Substitutions in a nanobody against a MSMEG_0570 family protein

The target was the MSMEG_0570 family nitrogen starvation response protein from Methylophilaceae.

Target sequence: MPSVYFNVVWPDESRSQCYSPSTVIKQFLVEGESYEVDVFMEKVREGLAQASEKVRAKYGYSCSAAADQLKTIEDLVAKGNFPKGSKILIRRITENDL

Starting nanobody, numbered sequentially rather than by an antibody scheme: QVQLQESGGGLVQAGGSLRLSCTASGRTSSIGVMGWFRQAPGKDREFVAAIWWNNGITDNAGSVKGRFTISRDNAKNTVYLQMNSLKPEDTAVYYCAAEDNFGVITRKNSHYWGQGTQVTVSS

A model of the two together, with the target as the first chain:
Amino acid sequence: MPSVYFNVVWPDESRSQCYSPSTVIKQFLVEGESYEVDVFMEKVREGLAQASEKVRAKYGYSCSAAADQLKTIEDLVAKGNFPKGSKILIRRITENDL
Amino acid sequence: QVQLQESGGGLVQAGGSLRLSCTASGRTSSIGVMGWFRQAPGKDREFVAAIWWNNGITDNAGSVKGRFTISRDNAKNTVYLQMNSLKPEDTAVYYCAAEDNFGVITRKNSHYWGQGTQVTVSS
Repeated sequence: MPSVYFNVVWPDESRSQCYSPSTVIKQFLVEGESYEVDVFMEKVREGLAQASEKVRAKYGYSCSAAADQLKTIEDLVAKGNFPKGSKILIRRITENDL
Repeated sequence: QVQLQESGGGLVQAGGSLRLSCTASGRTSSIGVMGWFRQAPGKDREFVAAIWWNNGITDNAGSVKGRFTISRDNAKNTVYLQMNSLKPEDTAVYYCAAEDNFGVITRKNSHYWGQGTQVTVSS
């Protein structure tokens, strides 16, 4: 099951390369789409939760990578003080080969 | 921990080209992204381009798309900004920035910055 990077442009033009342990995140985020910050947070919380569950179901162990990524994103949004209604762009989604 | 050194700035006529370099030294194994910002007189620092170490993905600001290309030389811990079709509005101090893996590269809060190199484009 490939992992993915998703590259994000934040409302202040800052950039992150974020990680999901499963391609299931692609069911929630679409390359080239923009989302209001609250909508993005709803999608990324659910997408990373499902990615974590897919790893556990397939390999039989807990993976902290999804939880760590979510915490990093939450901290960034909390510190960013982004204007209400501002948008996040999903710049690229790239699958990692095994 | 990480030091960034820019070079390659200078004076160039409109329509000309220039290549900036930024070399990282020190504890470079943790770097996940390097890029360029610029600041023109009286304006805020703005994003120009970045390259991600994990998978080589690049990103450019819309204002320089098609004119500027970021690339890297892993053996030299160096990124390059090839600037073509230069315009007077490209005149600025260009800053190299770097951030740790999974960090955020930002115009204000990136972890590592160079000292800046002046690019001046005359009409």

All structures were computer models, and every effect on binding was predicted from them rather than measured.

1. The first candidate combined W52L, I57L and R107N. In CDR2, W52 had rested on target strand residues R15, S16 and Q17, and I57 on target R92, while R107 in CDR3 grazed target D12. The combination was predicted to be strongly deleterious. No reliable binding mode emerged, possibly because leucine could not cover the strand as the broad indole had.

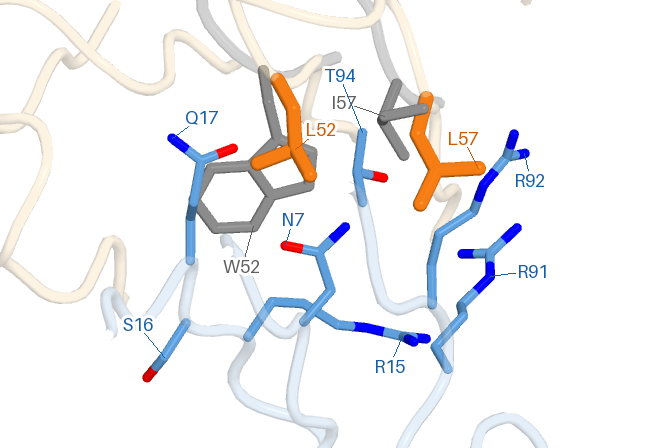
W52L and I57L near target R15, S16, Q17 and R92, with old side chains gray, new ones orange and target residues blue. Throughout, dashed lines are the polar contacts of just the one model drawn; some don't hold up in repeat predictions, and the text doesn't count them.

2. F102Y, V104H, I105A and R107K all altered CDR3. F102 had lain against target Y5 and Y19, V104 against target L76, and R107 just within reach of target D12; I105 touched target R15 and shared a backbone hydrogen bond with it. This candidate underperformed badly in silico. It could not be placed with confidence, leaving the cause unresolved.

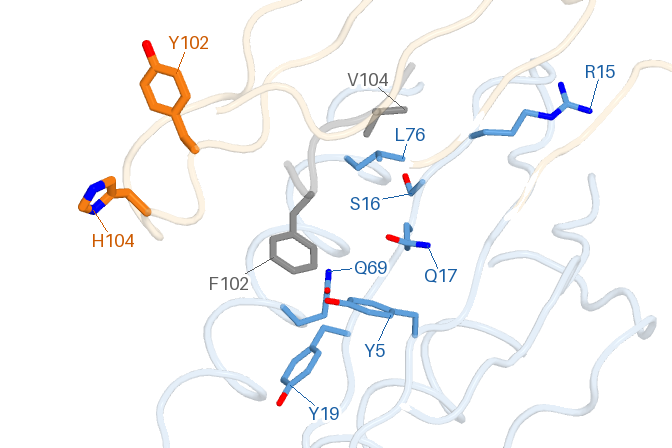
F102Y and V104H, overlaid on the earlier pose, with target Y5, S16, Y19 and L76.

3. I57P, V104T and R107H replaced residues that met target R92, L76 and, marginally, D12, respectively. Together they were predicted to be deleterious, and the starting sequence remained the working design. P57 still touched R92, and T104 hydrogen-bonded to target S16. However, binder N55 lost its hydrogen bond to target Q17 and binder I105 its packing against target R15, which may have outweighed the gains.

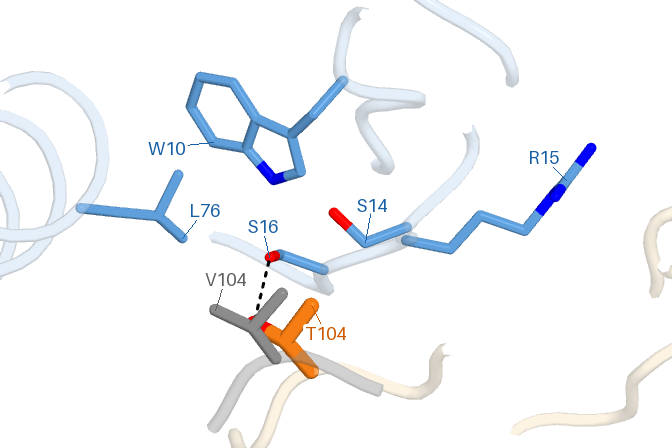
V104T beside target S14, R15, S16 and L76.

4. V104T was next combined with G103P and T106S. G103 had only brushed target R15 and S16, V104 contacted target L76, and T106 leaned on target S14. The candidate outperformed the starting sequence in silico, and all three substitutions entered the working design. P103 formed a backbone-to-backbone hydrogen bond with target Q17, T104 bonded to S16, and S106 scarcely reached S14. Binder F102 left target Y5 for S16, T72 and L76. Proline may have stiffened the loop in a shape suited to the strand, although its contribution was not isolated.

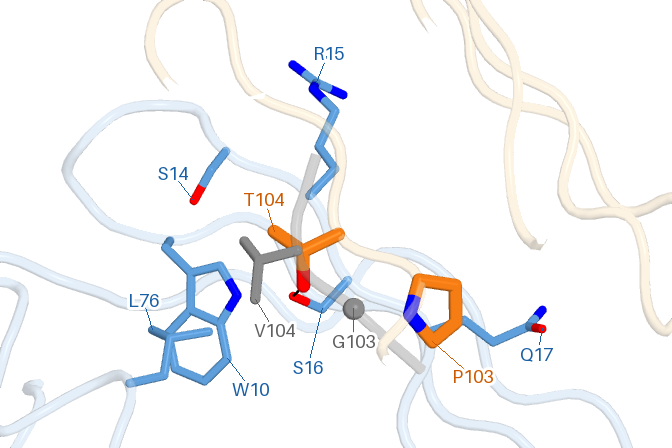
V104T and G103P along target S14 to Q17, with L76.

5. G32S changed a CDR1 glycine that had no persistent contact with the target. It was predicted to be beneficial and was carried forward. Serine made no lasting contact either, but binder P103 now packed against target Q17. The effect was presumably indirect, perhaps through reduced loop flexibility.

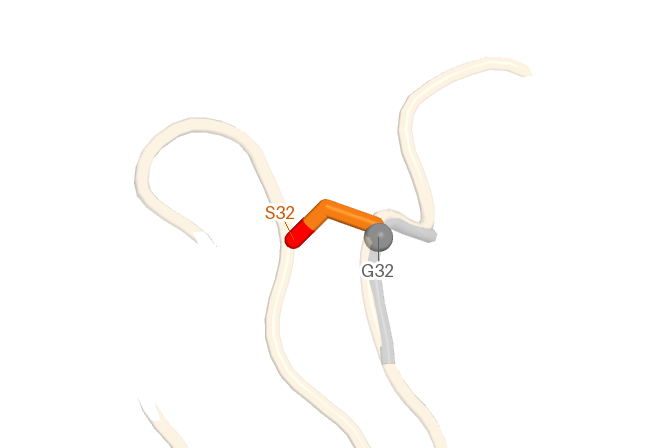
G32S, with no target residue close enough to be drawn.

6. N55L, D59R, I105Y and S106L were introduced together. N55 had touched target Y5 and hydrogen-bonded to target Q17, while D59 in CDR2 formed salt bridges with target R15 and R91. I105 bonded to the R15 backbone, and S106 skimmed target S14. The predicted effect was severely deleterious, with no dependable pose. Placing arginine opposite the target's arginines was a plausible cause.

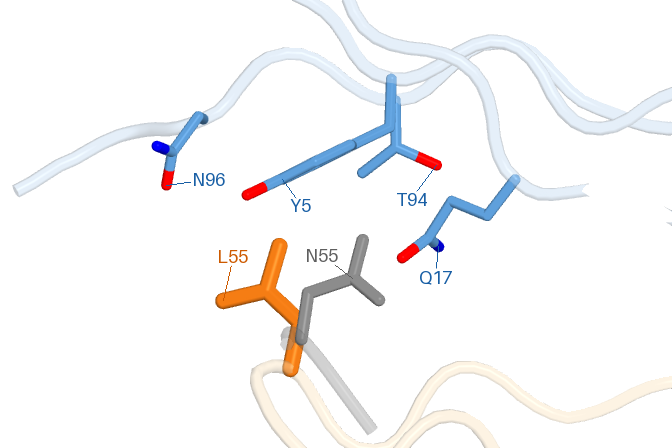
N55L, overlaid on the earlier pose, near target Y5, Q17 and T94.

7. D59T alone replaced the aspartate paired with target R15 and R91. In silico, it fell far short of the working design. Threonine hardly reached either arginine, and a new backbone hydrogen bond from binder N60 to R91 did not compensate. This single substitution pointed to the carboxylate as an anchor, since a neutral hydroxyl cannot form salt bridges.

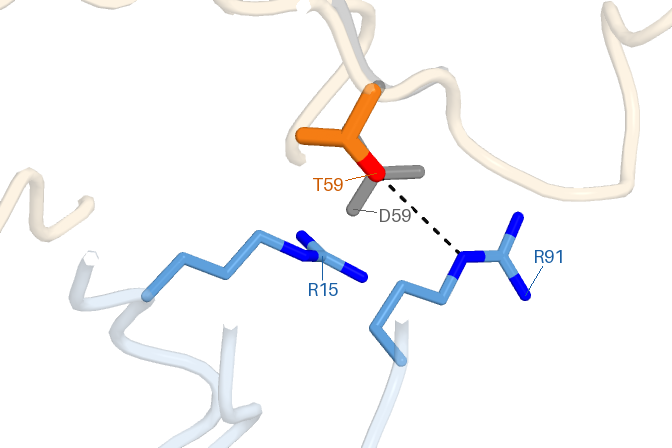
D59T with target R15 and R91.

8. The next candidate carried I57P, P103D and I105F. I57 had covered target R92 and T94, while P103 and I105 bonded to the backbone of target Q17 and R15, respectively. It underperformed by a wide margin in silico. F105 kept its bond, but D103 had no stable contact, P57 merely grazed target N7, and binder N55 lost its bond to Q17. Loosening at both CDR2 and CDR3 probably accounted for the decline.

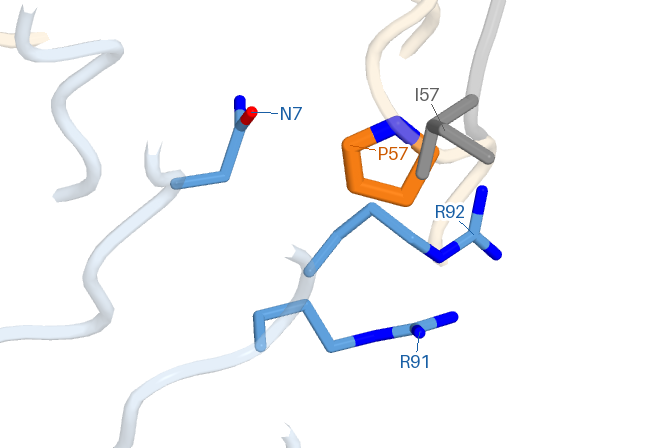
I57P near target N7, R91 and R92, with the old binder overlaid on the new pose.

9. T104I exchanged the threonine that touched and hydrogen-bonded to target S16. The substitution was predicted to be deleterious. Isoleucine fitted against target S14, S16 and L76 but had no hydroxyl, suggesting that the hydrogen bond was worth more here than extra nonpolar contact.

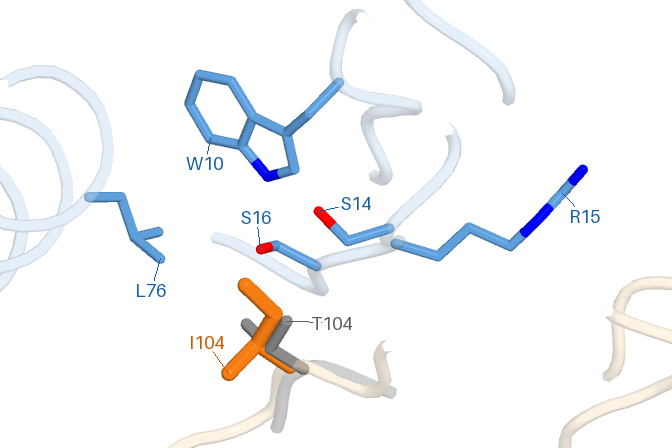
T104I among target S14, S16 and L76.

10. N55F, I57D and I105E replaced residues that contacted target Y5 and Q17, R92 and T94, and the R15 backbone, respectively. The set was predicted to be roughly neutral and was not retained. The nanobody adopted a different pose, with F55 on R92 and T94, D57 salt-bridged to target R91 and R92, and E105 faintly touching target S64 and D68. New charge pairing may have offset the loss of the earlier hydrogen bonds.

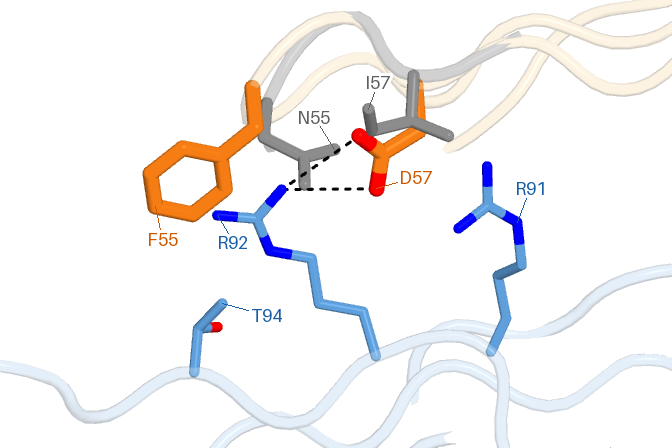
I57D and N55F near target R91, R92 and T94, with the old binder overlaid on the new pose.

11. W52F, P103M and T104V altered residues along the target strand, where W52 spanned R15 to Q17, P103 bonded to Q17 and T104 to S16. The candidate underperformed the working design in silico. F52 and M103 preserved their predecessors' contacts, whereas V104 packed against target S16 and L76 without the hydrogen bond. As with isoleucine, the missing hydroxyl was a likely contributor.

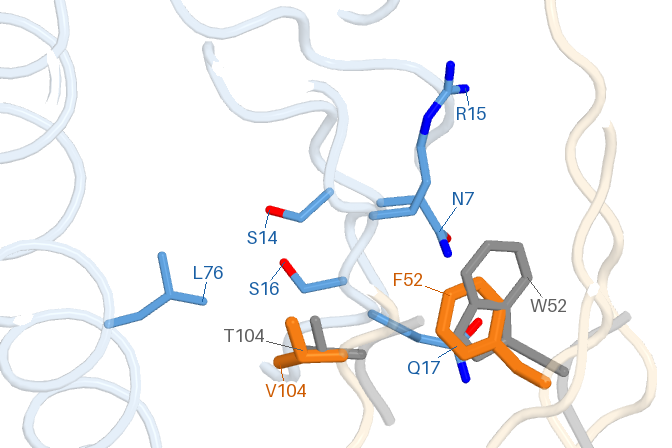
W52F and T104V beside target R15, S16, Q17 and L76.

12. W52L, D59G and S106R replaced the tryptophan over target R15 to Q17, the aspartate bridging target R15 and R91, and the serine near target S14. A strongly deleterious effect was predicted. Modelling found no convincing complex, consistent with the removal of both aromatic packing and charge pairing around R15.

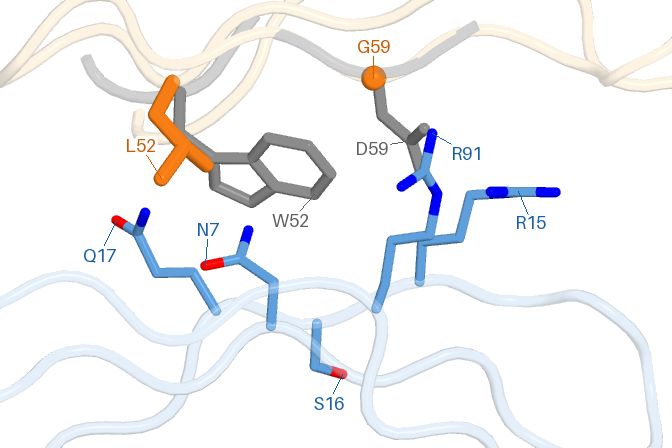
W52L and D59G, overlaid on the earlier pose, with target R15, S16, Q17 and R91.

13. D59R was combined with P103K, I105L and S106F. D59 had paired with target R15 and R91, P103 and I105 with the backbone of target Q17 and R15, and S106 lay at the edge of target S14. This candidate fared much worse in silico and had no trustworthy pose. The added positive charges were probably ill suited to an arginine-rich surface.

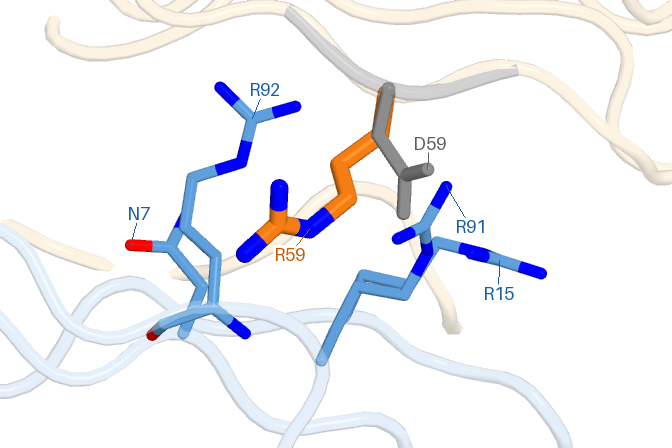
D59R, overlaid on the earlier pose, near target R15, R91 and R92.

14. W52N, P103Q and I105D put polar side chains in place of residues that covered target R15 to Q17 or bonded to that backbone. They were predicted to be highly deleterious, and the binding mode became uncertain. As with leucine, loss of the aromatic ring at binder position 52 offered one explanation.

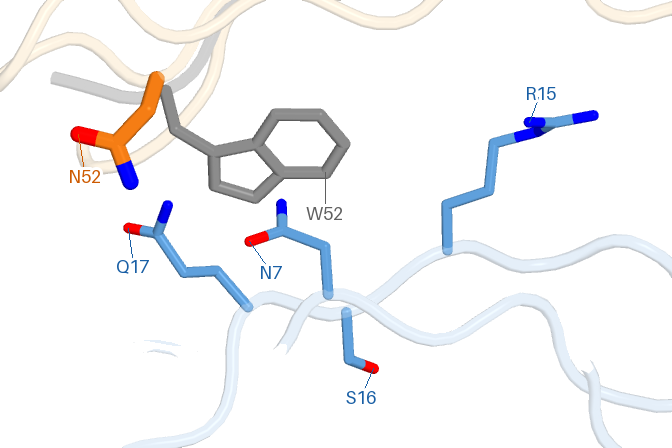
W52N, overlaid on the earlier pose, with target N7, R15, S16 and Q17.

15. D100V, F102N, S110N and H111Q all lay in CDR3, where, of these residues, only F102 had steadily touched the target, at S16 and T72. The candidate outperformed the working design in silico and replaced it. None of the new residues made sustained target contact, so the contacts did not explain the gain, although the F102 ring appeared dispensable in this setting.

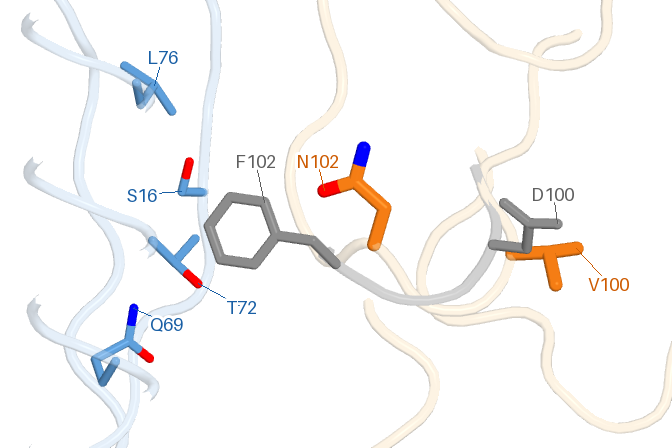
F102N and D100V with target S16, Q69, T72 and L76.

16. N54F, I57L, D59K and R107Y were applied together. N54 had rested on target Y5 and I57 on target R92 and T94; D59 paired with target R15 and R91, and R107 brushed target E13. The prediction was markedly deleterious, with no credible pose. Charge reversal at binder position 59 was again a likely factor.

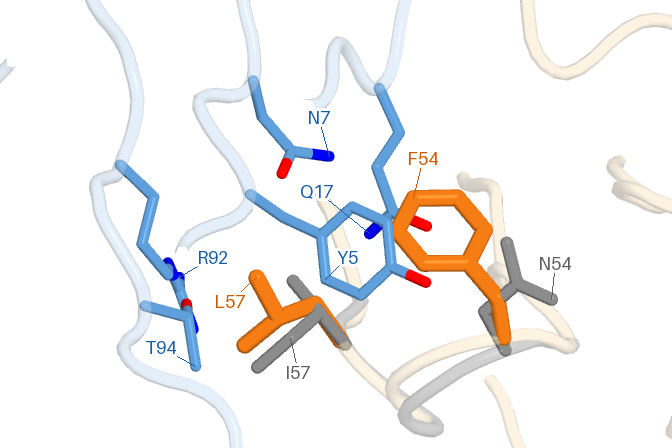
I57L and N54F, overlaid on the earlier pose, near target Y5, Q17, R92 and T94.

Candidate 15 was the best overall, carrying G32S, D100V, F102N, G103P, V104T, T106S, S110N and H111Q. It had a confidently modelled interface and far outperformed the starting nanobody in silico.

Final sequence: QVQLQESGGGLVQAGGSLRLSCTASGRTSSISVMGWFRQAPGKDREFVAAIWWNNGITDNAGSVKGRFTISRDNAKNTVYLQMNSLKPEDTAVYYCAAEVNNPTISRKNNQYWGQGTQVTVSS

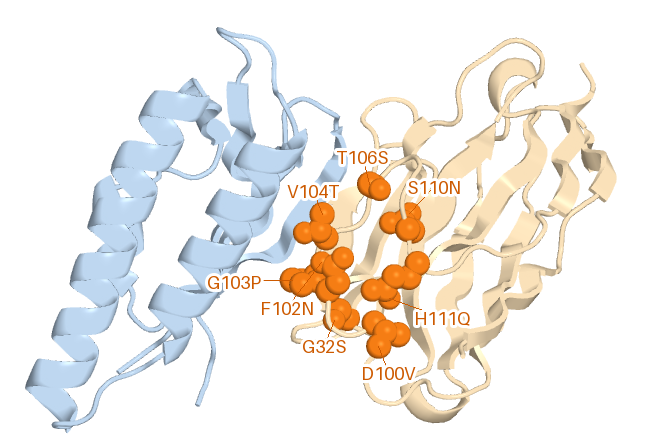
The final complex, with the target pale blue, the binder pale orange and side chains that differ from the start as orange spheres.

The predictions favored a binder that followed the target strand from S14 to Q17 and answered the nearby arginines with negative charge. The clearest preferences were for binder D59, bridging target R15 and R91, and for a hydroxyl at binder position 104, bonding to target S16. Binder P103 and I105 supplied backbone hydrogen bonds to target Q17 and R15, with proline possibly setting the loop's shape. A large aromatic residue, tryptophan in the best design, appeared suited to position 52, joining framework F47 against target R15. Binder N54, N55 and I57 completed the interface at target Y5, Q17 and R92/T94, respectively, although their side chains were never tested singly. The predictions argued against neutral or positive residues at 59, purely hydrophobic ones at 104 and, less directly, non-aromatic ones at 52. They also favored examining loop positions outside the contact surface, as G32S illustrated.